The target is a tail assembly chaperone from an unclassified Caudoviricetes phage, possibly a single domain of it: MRKIVLGKTPKNFKRQVEVTLPDGEKTKIEISFIYRTRTELAKFFSDINAEIEDSVTGKQIESMADLTSVELDADVETLMQIMDGWNLSVDFNEANVRQFCDELPEASLDIVNNYFLGSRVLRTGN

The starting binder is a nanobody, numbered sequentially rather than by an antibody scheme: DVQLVESGGGLVQPGGSLRLSCAASGRTSSIYLTGWFRQAPGKAREFVVAIDFRGRIHDAVSLEGRFTISRDNAKNTVYLQINSLRPEDTAVYYCASNSKYVRYLLGLPENYNYWGQGTLVTVSS

The predicted pose of the binder on its target:
Amino acid sequence: MRKIVLGKTPKNFKRQVEVTLPDGEKTKIEISFIYRTRTELAKFFSDINAEIEDSVTGKQIESMADLTSVELDADVETLMQIMDGWNLSVDFNEANVRQFCDELPEASLDIVNNYFLGSRVLRTGN
Amino acid sequence: DVQLVESGGGLVQPGGSLRLSCAASGRTSSIYLTGWFRQAPGKAREFVVAIDFRGRIHDAVSLEGRFTISRDNAKNTVYLQINSLRPEDTAVYYCASNSKYVRYLLGLPENYNYWGQGTLVTVSS
Repeated sequence: MRKIVLGKTPKNFKRQVEVTLPDGEKTKIEISFIYRTRTELAKFFSDINAEIEDSVTGKQIESMADLTSVELDADVETLMQIMDGWNLSVDFNEANVRQFCDELPEASLDIVNNYFLGSRVLRTGN
Repeated sequence: DVQLVESGGGLVQPGGSLRLSCAASGRTSSIYLTGWFRQAPGKAREFVVAIDFRGRIHDAVSLEGRFTISRDNAKNTVYLQINSLRPEDTAVYYCASNSKYVRYLLGLPENYNYWGQGTLVTVSS
């Protein structure tokens, strides 16, 4: 029987994440997510959304390219703060995460949304 | 300030279809996201679908594509087409929008700061 010990939370945990590829097909990636407590997660989510909102409203978005650049940077920053590994054949590092976000923007959102929703802190009906 | 008014609800038979409308007025140029939620009696409010300011659509996976969102910018109106209606789709349908950019978790009601009063869809069994 596993004993519950307060104050000894894991650094990370692994989850199989279903992601959507550019052609609409689904596949699974094993992600090592950084553990956050319920209150830490809520604060992190609030902070990151506010930062992204500030980036969008604070810039003169004159083209789709401007908006895409802001969203790409935000996704890379977010993934680097919520995960510390994956089972892809390439190393987990910022350069490869940036390439992933640029090539697979829907998969990137699926990972982020899985992190926040899969913690069972929020219920959205999905 | 944005005001949202839903219309198009009513009584339908199973297998039928409805098109709901969400007319927006006020400062509509500040809308970044418009979504549809529903609430059946005695149940929690459930996300259905949303469309963002870039035209990207975000669906609730459990609804299997029976719900289609579209937008007419000339009329400041967002539509929800509901096909192959089932008795389980009986609910009050709410239109919601927000005036701030949100990147993640578009299905959370907390991300929407304007709400309509709802339109009732009843699917007879």

The site is largely helical. It combines nonpolar target residues, including Phe45, Ile52, Leu67, Leu109 and Phe116, with the acidic Glu53, Glu71 and Asp75, and the binder meets it through CDR2 and CDR3. The structures here are models, so every effect on binding is a prediction. Each mutant is compared with the template, the best design so far, and mutations always refer to the binder.

Pro109, in the binder's CDR3, has no stable contact with the target. What does Pro109Glu do?

Result: Predicted affinity is about the same, and the template stays. Glutamate finds no steady partner either, which probably explains the indifference.

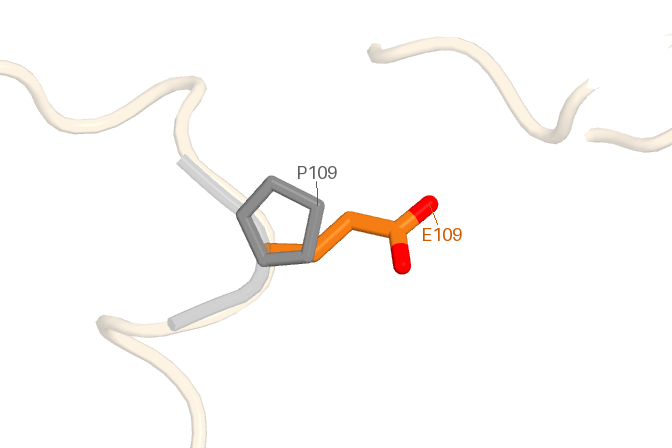
Pro109Glu, with no target residue near enough to draw; close-ups show old side chains in gray, new ones in orange and target residues in blue. In every panel, a dashed line is a polar contact in that particular model; the discussion ignores those that don't recur across predictions.

In CDR3, Tyr101 lies against target Ile52, Val56 and Glu71, hydrogen-bonding to the last. Leu105 contacts target Phe45, Asn113, Phe116 and Leu117, and its backbone hydrogen-bonds to Asn113. How does Tyr101Asn/Leu105Asp fare?

Result: Predicted affinity is far lower, and no reliable binding arrangement emerges. Shrinking the tyrosine and putting a charge among nonpolar residues could each be costly.

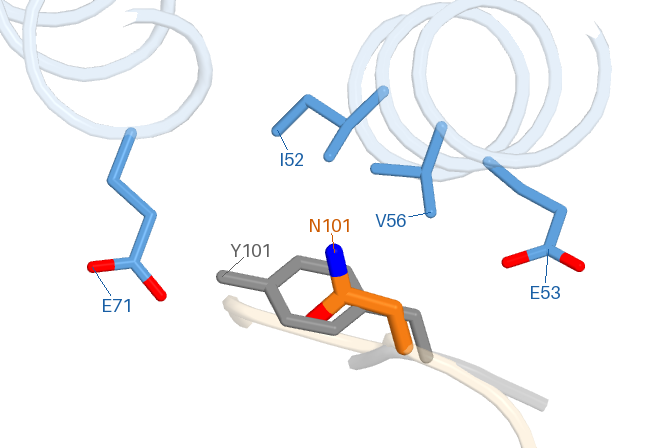
Tyr101Asn beside target Ile52, Glu53, Val56 and Glu71.

Gly107, also in CDR3, only grazes target Thr124. What follows from Gly107Phe?

Result: Predicted affinity is higher, and this mutant becomes the template. The ring rests against target Asn113, Phe116 and Leu117, probably burying surface that glycine cannot cover. The binder shifts: Tyr104 gains target Phe45, Ile48 and a backbone hydrogen bond to Asn49, while Leu105 stops packing against Asn113 and Leu117.

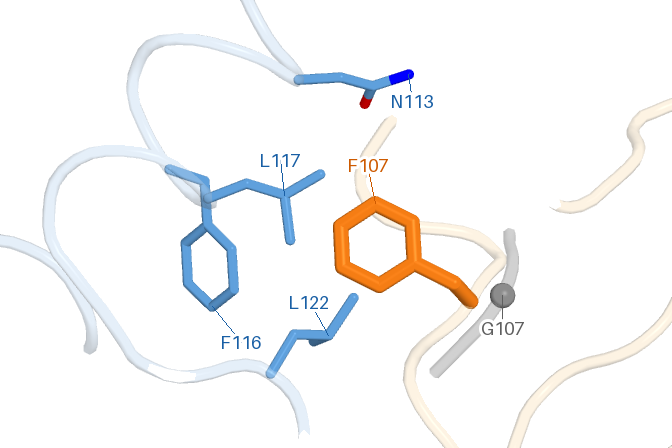
Gly107Phe with target Asn113, Phe116, Leu117 and Leu122.

CDR3's Arg103 forms salt bridges with target Glu71 and Asp75 and touches Ile52 and Leu109. Its neighbor Tyr104 sits among target Phe45, Ile48, Ile52, Leu109 and Val112, with hydrogen bonds that include Asp75 and Thr78. What happens with Arg103Asn/Tyr104His?

Result: The mutant has far lower predicted affinity and cannot be placed with confidence. Asparagine cannot form salt bridges, and histidine has less reach than tyrosine; either may be responsible.

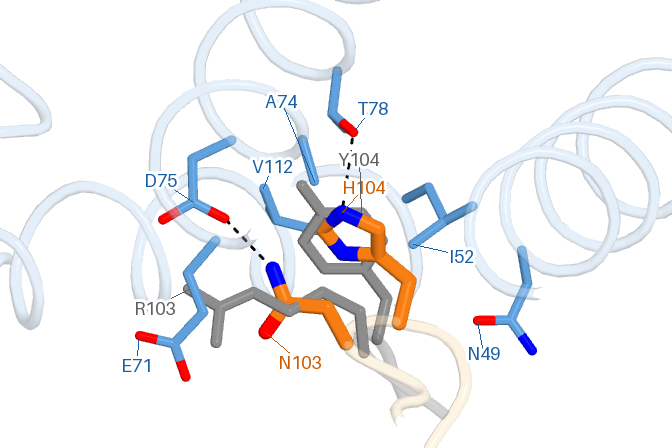
Arg103Asn/Tyr104His near target Asn49, Ile52, Glu71, Asp75 and Thr78.

With the same salt bridges and tyrosine pocket as the starting point, how does Arg103Ile/Tyr104Asn compare?

Result: Predicted affinity is far lower, with no dependable model of the complex. Isoleucine offers the acids no partner, and asparagine probably leaves much of the nonpolar pocket empty.

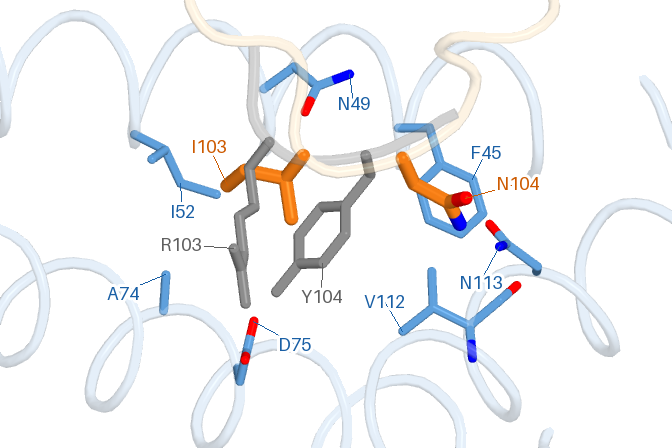
Arg103Ile/Tyr104Asn laid onto the template's pose, near target Phe45, Ile52, Asp75 and Val112.

Arg103 pairs with target Glu71 and Asp75, while Leu108, further along CDR3, leans on target Phe116. What is the effect of Arg103Asn/Leu108His?

Result: Again predicted affinity is far lower and the placement uncertain. Tyr104 is intact this time, so suspicion falls on the missing arginine, although histidine at 108 may contribute.

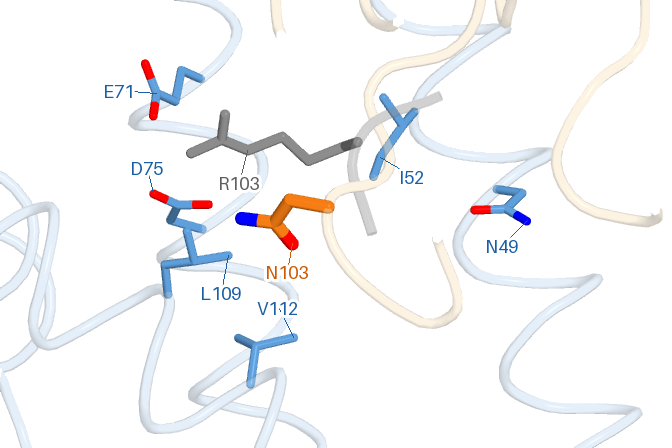
Arg103Asn near target Ile52, Glu71, Asp75 and Leu109.

Arg103 and Tyr104 both touch target Ile52 and Leu109 alongside their polar bonds. What does Arg103Phe/Tyr104Val give?

Result: It gives far lower predicted affinity and no trustworthy arrangement, so the template stands. Nonpolar side chains alone apparently cannot serve a patch that includes Glu71, Asp75 and Thr78.

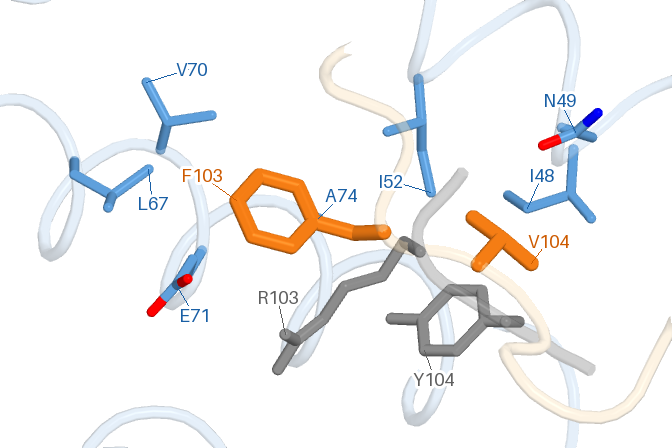
Arg103Phe/Tyr104Val near target Ile48, Ile52, Leu67 and Glu71.

Within CDR3, Asn98 has no lasting target contact, and Asn111 just brushes target Asn49. How does Asn98Thr/Asn111Met perform?

Result: With higher predicted affinity, it becomes the template. Met111 reaches target Phe45, a natural partner for a flexible nonpolar chain, while Thr98 stays out of contact. The binder shifts, Tyr104 leaves Phe45, and the CDR2 salt bridge to target Glu71 passes from Arg54 to Arg56. Methionine is the more obvious contributor, but neither mutation is tested alone.

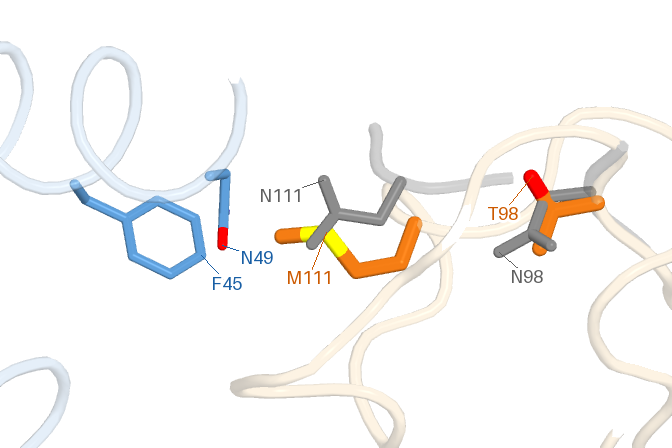
Asn98Thr/Asn111Met with target Phe45 and Asn49.

Besides that salt bridge, Arg56 now contacts target Met64 and Leu67. What does Arg56Asn change?

Result: Predicted affinity is lower. The short, neutral asparagine makes no steady contact. As the binder shifts, Arg54 recovers the bridge to Glu71, but Leu105 loses its hold on target Asn113. Arginine's length and charge both seem useful at 56.

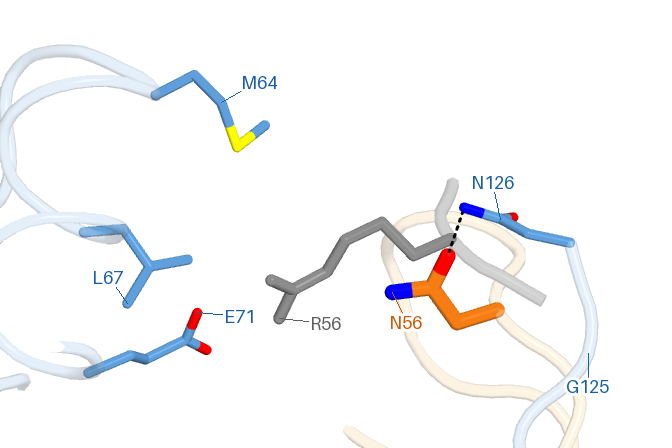
Arg56Asn near target Met64, Leu67 and Glu71.

Leu105 sits among target Phe45, Asn113, Phe116 and Leu117, its backbone bonded to Asn113. What comes of Leu105Tyr?

Result: This single mutation leaves predicted affinity far lower. Tyrosine still touches Phe45, Asn113 and Phe116, but Leu117 and the backbone hydrogen bond are lost, and binder Arg54 leaves target Leu67. The larger, rigid ring probably keeps the loop from seating properly.

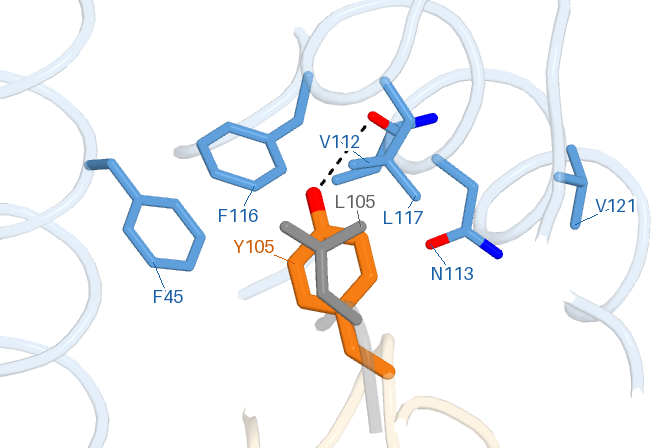
Leu105Tyr among target Phe45, Asn113, Phe116 and Leu117.

Arg56 holds target Glu71, Met64 and Leu67, and Leu105 occupies the patch around Phe45 and Phe116. How does Arg56Tyr/Leu105Ile fare?

Result: Predicted affinity is far lower. The binder shifts, and Tyr56 trades the arginine's partners for a hydrogen bond to target Glu106. Ile105 keeps Phe45, Phe116 and the backbone bond but no longer packs against Asn113 or Leu117. Both the lost arginine and isoleucine's different branching may matter.

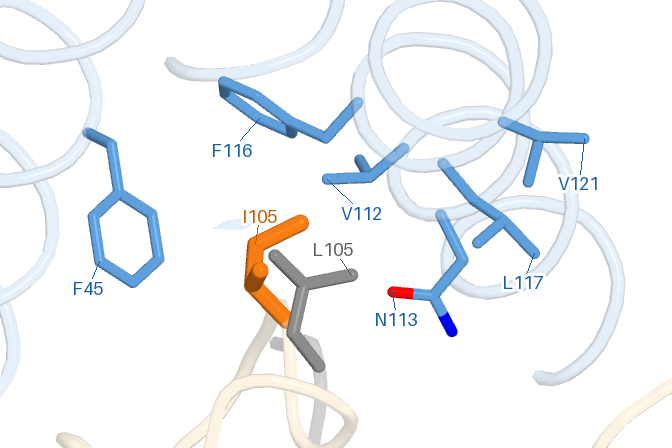
Leu105Ile among target Phe45, Asn113, Phe116 and Leu117.

In CDR2, Arg54 lies along target Ser63, Met64 and Leu67, without a salt bridge. Leu106 in CDR3 has no steady partner. What does Arg54Val/Leu106Trp do?

Result: Predicted affinity is higher, making this the new template. Val54 keeps Met64 and Leu67, and Trp106 reaches target Leu109 and Asn113, though Arg56 loses Met64. Removing an unpaired charge from a nonpolar patch and adding a broad ring could each help; their shares are unknown.

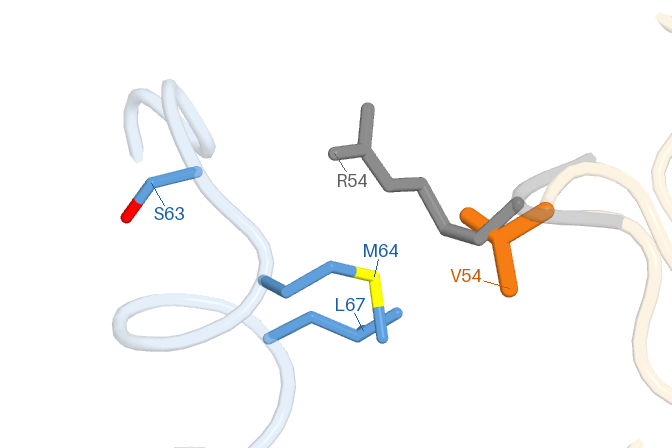
Arg54Val with target Ser63, Met64 and Leu67.

CDR2's Phe53 rests on target Leu67. Tyr104 contacts target Ile52, Thr78, Leu109 and Val112 and hydrogen-bonds to Asp75 and Thr78. What is the outcome of Phe53Glu/Tyr104Phe?

Result: The mutant's predicted affinity is far lower. Glu53 on the binder finds no stable contact, and Phe104 keeps the packing but lacks the hydroxyl for those hydrogen bonds. The cost could come from either loss, or from adding a negative charge facing an acidic site.

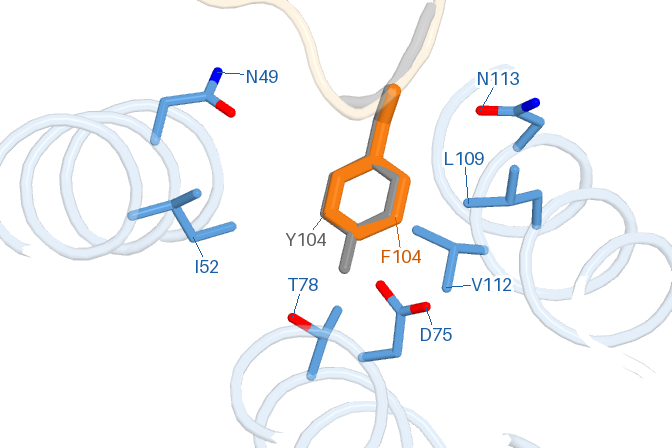
Tyr104Phe among target Ile52, Asp75, Thr78, Leu109 and Val112.

In CDR3, Lys100 touches target Glu53, and Tyr101 covers target Ile52 and Val56 while bonding to Glu71. What about Lys100Pro/Tyr101Ser?

Result: Predicted affinity is lower. Proline only skims Glu53, while Ser101 hydrogen-bonds to it but gives up the tyrosine's partners. Elsewhere, binder Phe53 gains target Ile61 and Tyr104 gains Ile48. These additions apparently cannot offset losing the aromatic ring and the lysine.

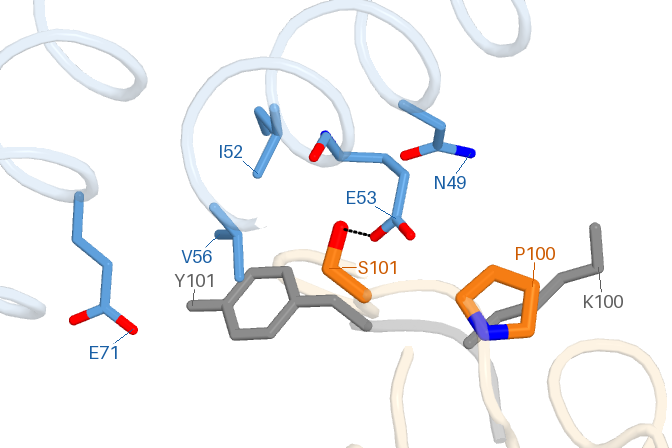
Lys100Pro/Tyr101Ser near target Ile52, Glu53, Val56 and Glu71.

Val54 sits against target Met64 and Leu67, and Arg56 pairs with target Glu71. How does Val54Asn/Arg56Tyr compare?

Result: Its predicted affinity is lower, and the template is kept. Asn54 retains both contacts, though with a polar group, and Tyr56 only grazes target Glu106. The missing salt bridge is a plausible cause, consistent with the other replacements of Arg56.

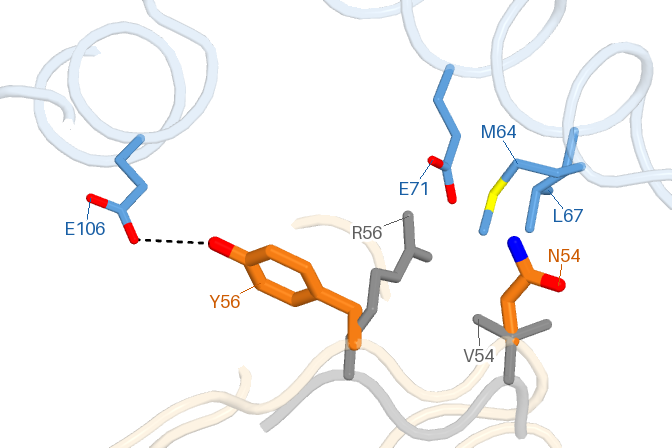
Val54Asn/Arg56Tyr near target Met64, Leu67, Glu71 and Glu106.

The best design carries Arg54Val/Asn98Thr/Leu106Trp/Gly107Phe/Asn111Met. Its interface is modeled with confidence, and its predicted affinity is far higher than the starting binder's: DVQLVESGGGLVQPGGSLRLSCAASGRTSSIYLTGWFRQAPGKAREFVVAIDFVGRIHDAVSLEGRFTISRDNAKNTVYLQINSLRPEDTAVYYCASTSKYVRYLWFLPEMYNYWGQGTLVTVSS

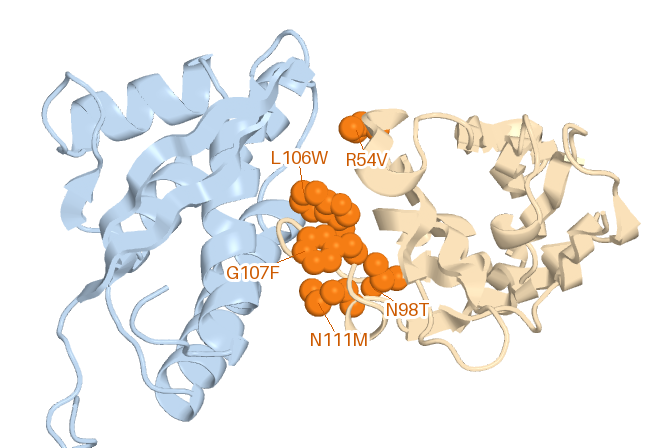
The final complex, with the target in pale blue, the binder in pale orange and the mutated side chains as orange spheres.

The predictions favor a binder that meets this target's acids with long, positive side chains: Arg103 for Glu71 and Asp75, and Arg56 for Glu71. They favor tyrosines at 101 and 104, whose rings cover the surface around target Ile52 while they hydrogen-bond to Glu71 and to Asp75 and Thr78, respectively. Leucine suits 105, against target Phe45 and Phe116, with its backbone bonded to Asn113. Of these positions, only 56 and 105 are tested singly.

Around that core, the predictions favor nonpolar coverage: Phe107 by target Asn113 and Leu117 and, on less direct evidence, Trp106 by Leu109, Met111 by Phe45, and Phe53 and Val54 by Leu67. They argue against removing the salt-bridging arginines, shrinking the tyrosines or dropping their hydroxyls, putting tyrosine at 105, and placing acidic residues against the target's nonpolar patches.